# Antibody design against ribosomal protein uL24

The target is bacterial large ribosomal subunit protein uL24: MGMRIKKDDTVKVISGEYKGKIGKVLKTLPKEGKVIIEGVNFTKRHQRPTNQYREGGIIEREAPIYACKVMVVCPNCDKPTRVGHKKLESGEKVRVCKKCGEIIDKV

The starting antibody Fv, with each chain numbered sequentially: VH: EVKLEESGGGLVQPGGSMKLSCAASGFTFSEVSMDWVRQSPEKGLEWVAEIDDKAMNYAIHYAESVKGRFTVSRDDSKSSVYLQMNSLRAEDTGIYYCSGRNSHYWGQGTLVTVSA VL: QVVLTQSPGIMSASPGEKVTITCSASSSIRTLYWFQQKPGTSPKLWIYSVNRLASGVPARFRGSGSGTSYSLTISRMEAEDAATYYCQQYSGTTSTFGGGTKLEIK

Modelled complex:
């Protein structure tokens, strides 16, 4: 099984209100088909006072957006791309940039 | 084997027009972005234009130096990309390369000379 | 647009000598390509994604860098390495090349 979008990917928003924005994926929400992207879709949330953080208030945090609204930005060619998959000789499955043909996954 | 073959270069007067062609083979052309890159002794390599693939709705981008004068296009059924050059200037003189898959593929180039 | 400045413009190296060619960007970029070109031929992709060697490139070549400062290094110069080397970046909707570094063999 290959994941299209992973944590720490650079992605570009290709549709909707935030079209054109580029950011790092902070978290994936596979059950909802959503992702949280650094610098994208800020909403205001109330932070309740706690023993460690006695001052509560309104904070801004990135909220999820649908994964179908973003494309991975290939780290090799720096372009938004569709991803493919291939199996390495080691047996490991990796993502491949459909634009430049190079492996996207690090490590 | 990937092959890119440019054609259409030659001598043209300033202010004139010329159309370059690039025929591609050895890969699925409709899934590959294509570029034009030119080279002169004075400026070395200079990116000219890009036309993206079908999945990216054939998005087009130009270098500022050619914007408004050059038009890139492609015909996926013929595996070909084109560069229409208008209002040519002496500084447009150079070897024009067709390039693909983000600079992984290169043709041999075609010479364009803009001289009175 | 991002301007790439290569240094030096021309250099010579003896066989076995370590060679370093630099490419400086006018603003921070995320990736950089290197090309080798010999007289009468097309450029060849040599290094992509800053530090990955293209197919068939000898292991004596290395790419490195980040932000605005990048380099191509040859650990031991060989006669066949004499060529002109160009860096290239893609950013936003455009691409630019460096001015080239001509590397000659002594």
């Amino acid at each position: 099984m290959g994941m299209r979008i992973k944590k720490d990917d650079t992605v570009k928003v290709i549709s909707g209100e935030y079209k054109g924005k580029i950011g790092k994926v902070l978290k994936t929400l596979p059950k909802e088909g959503k992702v949280i992207i650094e610098g994208v879709n800020f909403t205001k949330r109330h932070q309740r006072p706690t023993n460690q953080y006695r001052e509560g208030g309104i904070i801004e945090r990135e909220a999820p957006i649908y994964a179908c609204k973003v494309m991975v930005v290939c780290p090799n060619c720096d372009k938004p791309t569709r991803v493919g998959h291939k199996k390495l000789e080691s047996g490991e499955k990796v993502r491949v940039c459909k634009k430049c043909g190079e492996i996207i996954d690090k490590v | 084997e990937v092959k890119l073959e440019e054609s259409g270069g030659g001598l043209v007067q300033p202010g004139g027009s010329m159309k370059l062609s690039c025929a591609a083979s050895g890969f699925t052309f409709s899934e590959v972005s294509m570029d034009w890159v030119r080279q002169s002794p004075e400026k070395g390599l200079e990116w000219v234009a890009e036309i993206d693939d079908k999945a990216m709705n054939y998005a087009i981008h130009y270098a500022e130096s050619v914007k408004g004068r050059f038009t890139v296009s492609r015909d996926d059924s013929k595996s070909s990309v084109y560069l229409q050059m208008n209002s040519l200037r002496a500084e447009d003189t150079g070897i024009y390369y067709c390039s693909g898959r983000n600079s992984h593929y290169w043709g041999q180039g075609t010479l364009v000379t803009v001289s009175a | 647009q991002v301007v790439l400045t290569q240094s030096p413009g021309i250099m010579s190296a003896s066989p076995g000598e370590k060679v370093t060619i630099t490419c400086s960007a006018s603003s921070s970029i995320r990736t950089l390509y290197w090309f080798q070109q010999k007289p009468g031929t097309s450029p060849k992709l040599w290094i992509y994604s800053v530090n990955r060697l293209a197919s068939g490139v000898p292991a004596r070549f290395r790419g490195s860098g980040s932000g605005t400062s990048y380099s191509l290094t040859i650990s031991r110069m060989e006669a066949e390495d004499a060529a002109t080397y160009y860096c290239q970046q893609y950013s936003g909707t455009t691409s630019t090349f460096g001015g080239g570094t001509k590397l000659e063999i002594k």

All structures and outcomes here are computed predictions, and none has been checked by experiment.

## The CDR3 loops and their neighbours

What happens with proline in place of light Tyr90, in CDR-L3? The starting design has no reliable modelled pose, so the tyrosine has no contacts to describe. The swap is predicted to boost binding, and this design becomes the parent sequence, on which further swaps are made. Pro90 rests against target Cys77, where a compact, rigid ring probably fits better than an aromatic one.

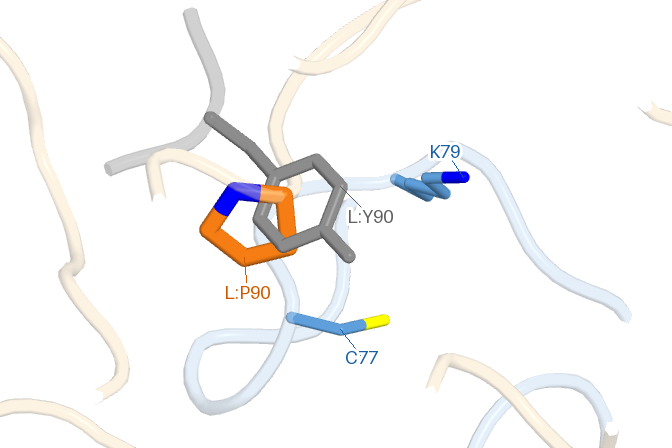
Proline in place of light Tyr90 near target Cys77 and Lys79, with the old side chain gray, the new one orange and target residues blue. Dashes in these pictures mark polar contacts in a single prediction; only those that persist from model to model count as bonds in the text.

How does arginine do in place of heavy Asn102, a CDR-H3 residue lying against target Cys77, Lys79 and Cys100? The modelled interaction gets stronger, and the swap is kept. Arginine retains those contacts, reaches target Lys99 and hydrogen-bonds to the backbone of Cys77. Salt bridges also rearrange: heavy Asp52 pairs with Lys79 and heavy Asp53 with Lys99, while heavy Glu50 lets go of Lys99. These gains seem to outweigh having a positive charge close to Lys79.

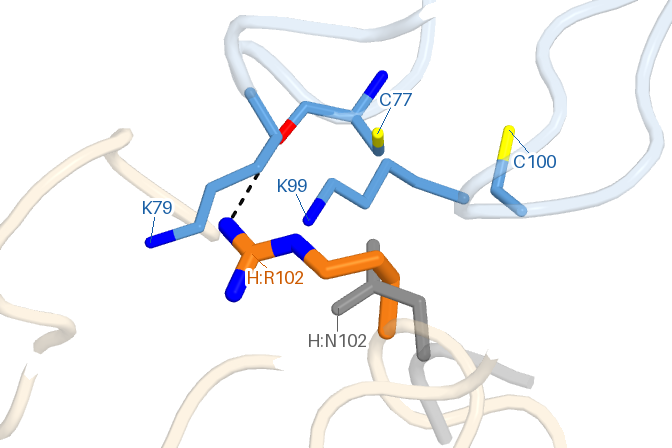
Arginine in place of heavy Asn102, with target Cys77, Lys79, Lys99 and Cys100.

In CDR-H2, heavy Glu50 forms a salt bridge with target Lys79, so what follows from leucine in its place? Predicted binding weakens sharply, and the parent sequence stands. The model can no longer place the antibody with confidence. Leucine cannot pair with a lysine, and the lost acid may also have been offsetting the repulsion between Lys79 and heavy Arg102.

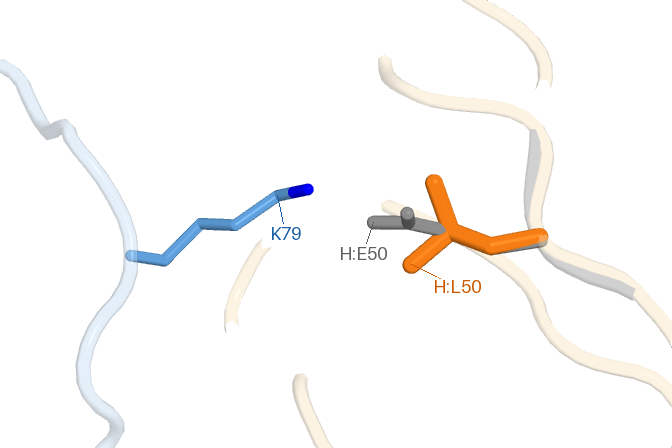
Leucine in place of heavy Glu50, overlaid on the parent's pose beside target Lys79.

## The light chain along target Pro75 to Pro80

What does threonine do in place of light Arg30, the CDR-L1 residue that forms a salt bridge with target Asp78? It is predicted to diminish binding, so arginine stays. Short and uncharged, threonine only grazes Asp78, which suggests that this position needs reach and a positive charge.

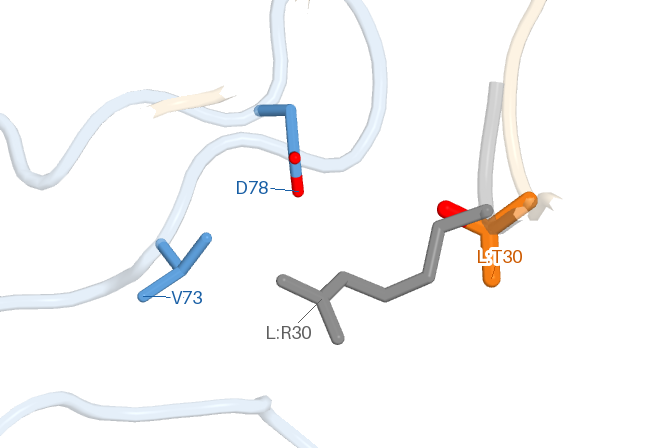
Threonine in place of light Arg30, with target Val73 and Asp78.

Light Ser49, in CDR-L2, touches target Asn76 and hydrogen-bonds to it. How does glutamine compare in its place? The swap is predicted to be harmful and is dropped. Glutamine touches target Pro75 as well as Asn76, but its hydrogen bond to Asn76 comes from the backbone. The longer side chain probably overshoots a partner that serine's hydroxyl meets neatly.

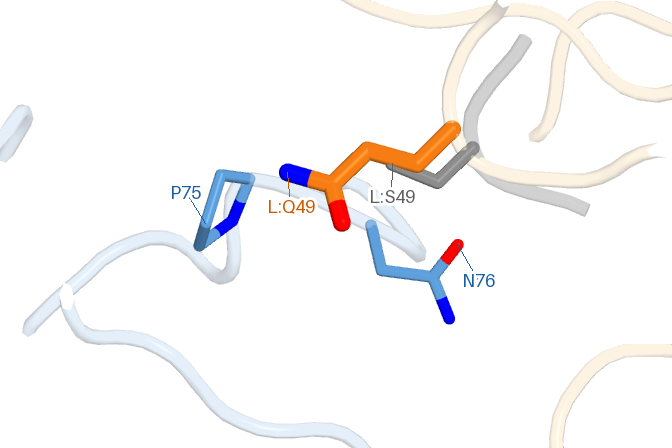
Glutamine in place of light Ser49, with target Pro75 and Asn76.

What about proline in place of light Thr31, which sits against target Asn76 and hydrogen-bonds to its backbone? The modelled interaction gets weaker, and threonine is retained. Proline still touches Asn76 but has no hydrogen to donate. Light Arg30 also loses its salt bridge with target Asp78, and light Tyr33 and Pro90 come away from target Cys77, so the ring may be disturbing the surrounding fit.

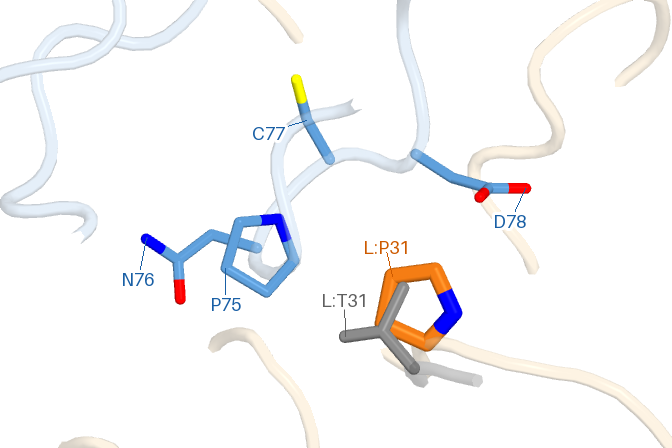
Proline in place of light Thr31, with target Pro75, Asn76, Cys77 and Asp78.

Light Gly92, in CDR-L3, uses its backbone to hydrogen-bond with target Asp78 and Lys79. What comes of aspartate in its place? This is predicted to strengthen binding, and it joins the parent sequence. Aspartate forms salt bridges with target Lys12 and Lys79, keeps the backbone bond to Lys79 and leans on target Pro80. Pairing with two lysines likely more than repays the lost bonds to Asp78.

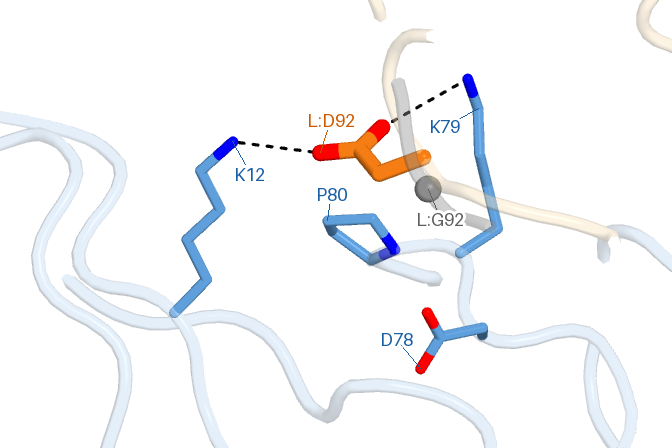
Aspartate in place of light Gly92, with target Lys12, Asp78, Lys79 and Pro80.

## Around target Lys79, Lys99 and Cys100

How does the design respond to tyrosine in place of heavy Arg101, a CDR-H3 residue in contact with target Cys100? The swap is predicted to weaken binding and is set aside. Tyrosine touches both Cys100 and target Gly101, and light Asp92 settles against target Lys79. These added contacts do not explain the decline.

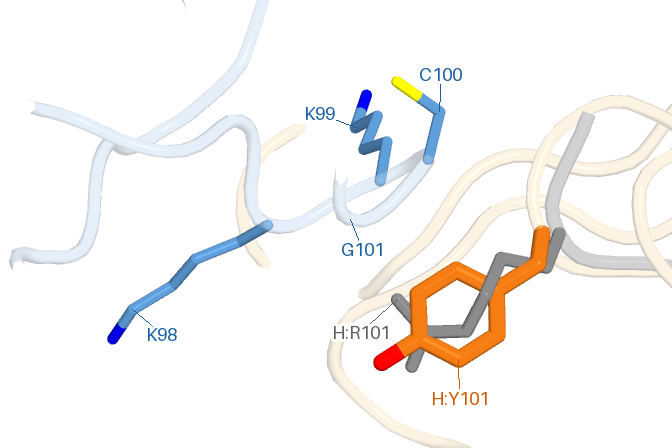
Tyrosine in place of heavy Arg101, with target Lys98, Lys99, Cys100 and Gly101.

What if lysine goes in place of both heavy Asp52 and light Asp92? The former makes salt bridges with target Lys79 and Lys99, the latter with target Lys12 and Lys79. Together the swaps are predicted to be very harmful, and neither is kept. No dependable pose emerges. Turning positive charges toward a cluster of lysines plausibly replaces attraction with repulsion, though the share of each swap is unknown.

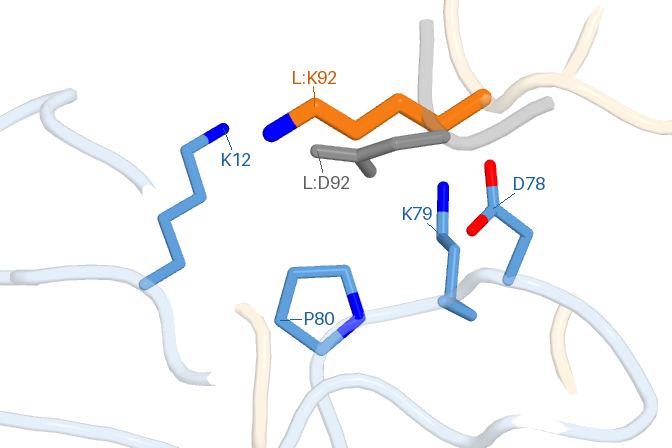
Lysine in place of light Asp92, overlaid on the parent's pose with target Lys12, Asp78, Lys79 and Pro80.

Heavy Arg102 hydrogen-bonds to the backbone of target Cys77 and lies against that residue and target Lys79, Lys99 and Cys100. What is the effect of tyrosine in its place? The modelled interaction gets much weaker, so arginine remains. The variant has no convincing pose, even though the like charge beside Lys79 is gone. A stiff ring may be unable to follow arginine's flexible path to the Cys77 backbone.

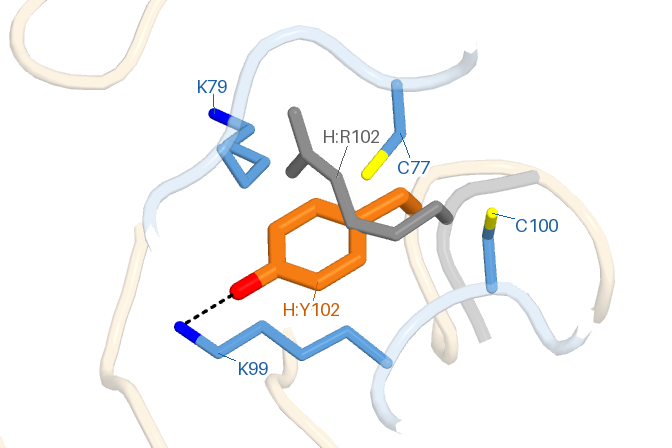
Tyrosine in place of heavy Arg102, with target Cys77, Lys79, Lys99 and Cys100.

How does serine fare in place of heavy Arg101, which rests on target Cys100? It is predicted to diminish binding, leaving the parent sequence unchanged. Serine gives up that contact and hydrogen-bonds to the backbone of target Lys99, while heavy His104 moves against Cys100. Since both a large ring and a small polar group fall short, arginine's charge or flexibility may matter, but the contacts do not show how.

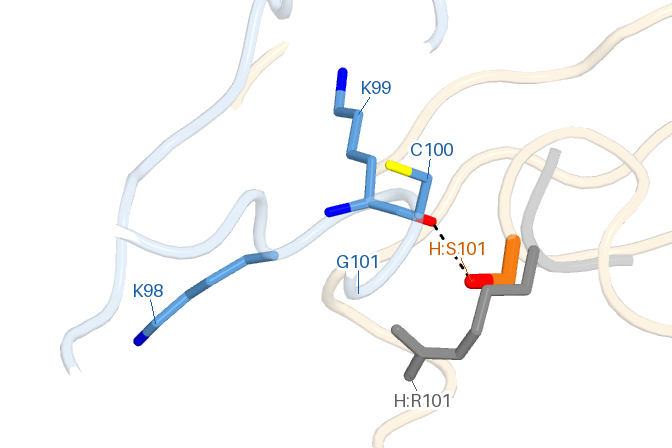
Serine in place of heavy Arg101, with target Lys98, Lys99, Cys100 and Gly101.

What changes with glutamate in place of light Asp92, which bridges target Lys12 and Lys79 and touches target Pro80? The swap is predicted to be harmless but brings no clear gain, and aspartate stays. Glutamate keeps the Lys12 salt bridge, the Pro80 contact and the backbone bond to Lys79. It loses the Lys79 salt bridge but lies against Lys12, so negative charge seems to matter more here than exact length.

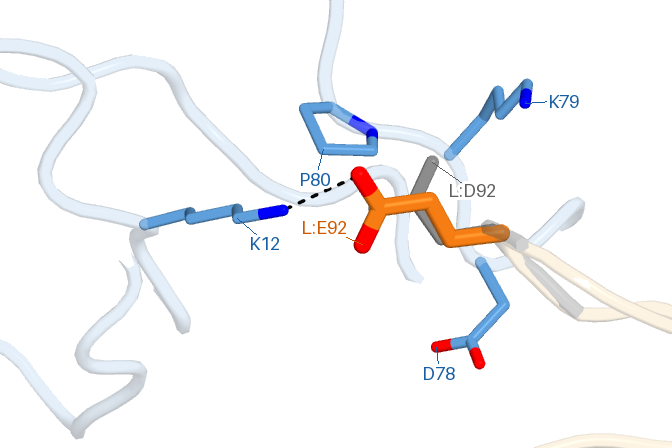
Glutamate in place of light Asp92, with target Lys12, Asp78, Lys79 and Pro80.

Heavy Met56, in CDR-H2, makes a nonpolar contact with target Met71. What does aspartate do in its place? This round is predicted to be helpful, and the swap carries forward. Aspartate leaves Met71 and forms a salt bridge with target Lys99, joining heavy Asp52 and Asp53. A few contacts appear elsewhere too, including heavy His104 against target Glu102. This basic patch apparently rewards another acid more than a hydrophobic side chain.

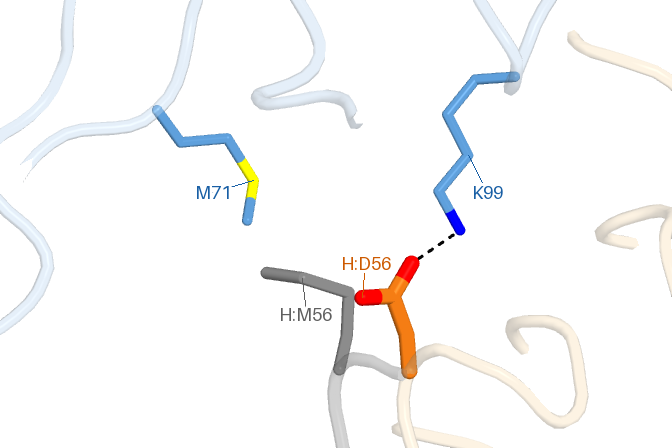
Aspartate in place of heavy Met56, with target Met71 and Lys99.

## Near target Asn76 and Glu102

What results from lysine in place of light Tyr48, a framework residue that touches target Asn76 and Glu102 and hydrogen-bonds to the latter? Predicted binding is essentially unchanged, so the parent sequence keeps tyrosine. Lysine forms a salt bridge with Glu102 and leaves Asn76, which gains hydrogen bonds from light Tyr33 and Ser49. The gains and losses appear to cancel.

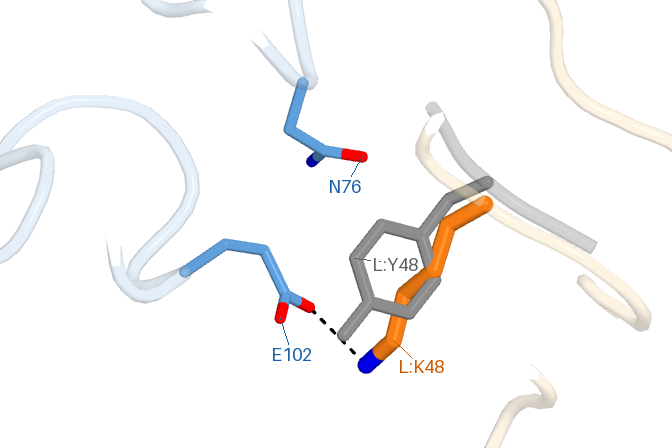
Lysine in place of light Tyr48, with target Asn76 and Glu102.

What about tyrosine in place of heavy His104, together with phenylalanine in place of light Tyr33? The histidine, in CDR-H3, touches and hydrogen-bonds to target Glu102. Tyr33, in CDR-L1, lies against target Asn76 and Cys77 and hydrogen-bonds to the Asn76 backbone. The pair is predicted to boost binding, and both swaps are kept.

Heavy Tyr104 hydrogen-bonds to Asn76 and Glu102 and rests on Glu102 and target Cys100, while light Phe33 keeps its packing without the hydrogen bond. Heavy Asp53 gains a salt bridge with target Arg82, and light Tyr48 loses its Asn76 contact and its bond to Glu102. The new tyrosine may take over polar duties from its neighbours, but neither swap can be credited alone.

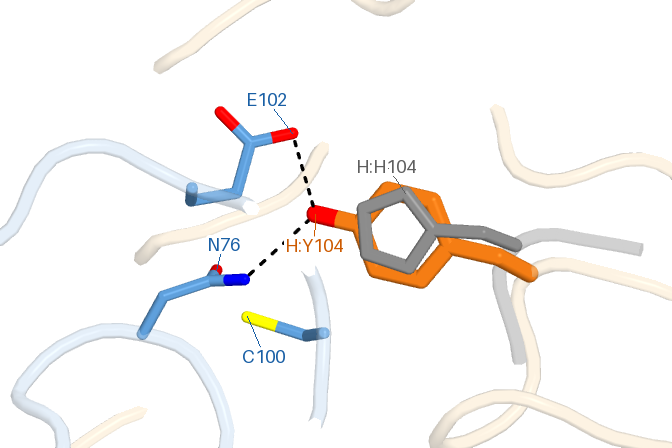
Tyrosine in place of heavy His104, with target Asn76, Cys100 and Glu102.

## The CDR3 loops at target Cys77

How does tryptophan do in place of light Pro90, which sits against target Cys77? It is predicted to weaken binding greatly, and proline stays. Despite its size, tryptophan only brushes Cys77 and target Asp78. Heavy Glu50, Asp52 and Asp53 lose salt bridges with target Lys79, Lys99 and Arg82, respectively. Together with the starting tyrosine, this suggests that a bulky ring here keeps the antibody from seating properly.

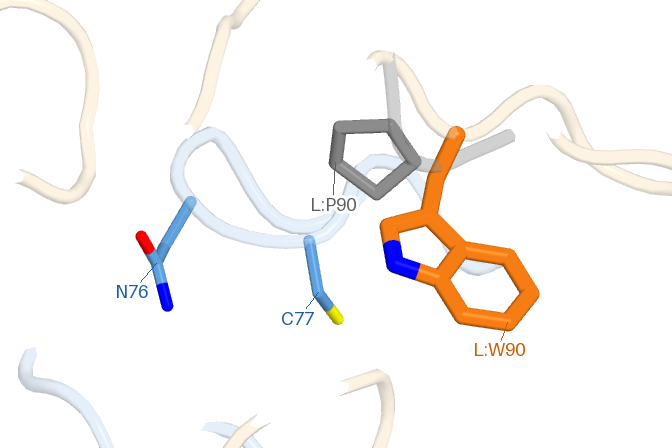
Tryptophan in place of light Pro90, with target Asn76 and Cys77.

What follows from tyrosine in place of heavy Asp52 and phenylalanine in place of heavy Arg102? The aspartate pairs with target Lys79 and Lys99, while the arginine touches both, along with target Cys77 and Cys100, and bonds to the Cys77 backbone. The modelled interaction gets far weaker, and both swaps are discarded. Tyr52 lies against Lys99 and Phe102 against both lysines, but the old polar bonds are gone, as are the salt bridges of heavy Asp53. Aromatic packing seems a poor substitute for this polar network, though the two effects cannot be separated.

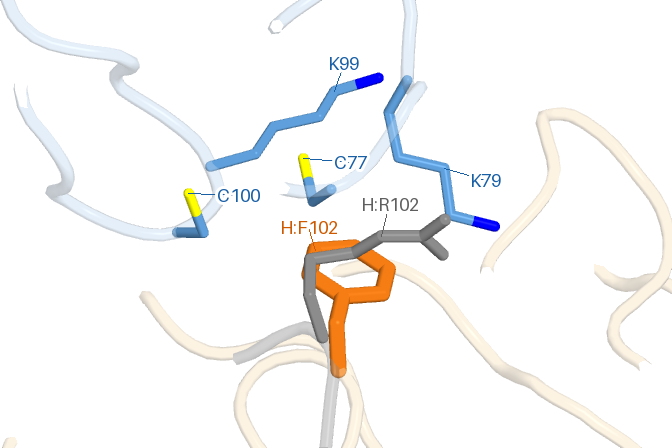
Phenylalanine in place of heavy Arg102, with target Cys77, Lys79, Lys99 and Cys100.

## What uL24 wants from a binder

The best design carries heavy Asp56, Arg102 and Tyr104 with light Phe33, Pro90 and Asp92. It has a confidently modelled interface and is predicted to bind far more strongly than the starting antibody.

Its sequence is: VH: EVKLEESGGGLVQPGGSMKLSCAASGFTFSEVSMDWVRQSPEKGLEWVAEIDDKADNYAIHYAESVKGRFTVSRDDSKSSVYLQMNSLRAEDTGIYYCSGRRSYYWGQGTLVTVSA VL: QVVLTQSPGIMSASPGEKVTITCSASSSIRTLFWFQQKPGTSPKLWIYSVNRLASGVPARFRGSGSGTSYSLTISRMEAEDAATYYCQQPSDTTSTFGGGTKLEIK

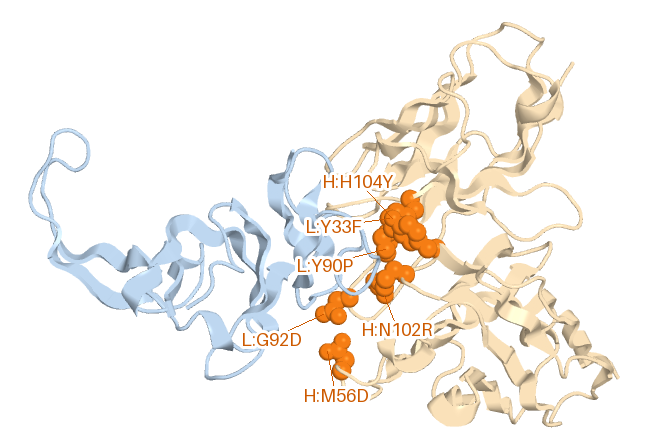
The final complex, with the target pale blue, the antibody pale orange and side chains that differ from the start shown as orange spheres.

The predictions favor acids facing the target's Lys12, Lys79, Arg82 and Lys99. Heavy Glu50, Asp52, Asp53 and Asp56 supply them, along with aspartate or glutamate at light 92. Target Asp78 calls for the opposite charge, provided by light Arg30.

Around target Cys77 and Cys100, the model prefers compact proline at light 90 and arginine at heavy 101 and 102, the latter bonding to the Cys77 backbone. Target Asn76 suits the small hydroxyl side chains of light Thr31 and Ser49. Heavy Tyr104, which links Asn76 with target Glu102, is favored in combination with light Phe33, while light 48 accepts tyrosine or lysine.

The predictions argue against removing or reversing the acids that face the lysines, and against aromatic rings at light 90, heavy 101 or heavy 102. They also disfavor giving up the short hydrogen bonds to target Asn76 from light 31 and 49, or the salt bridge from light 30.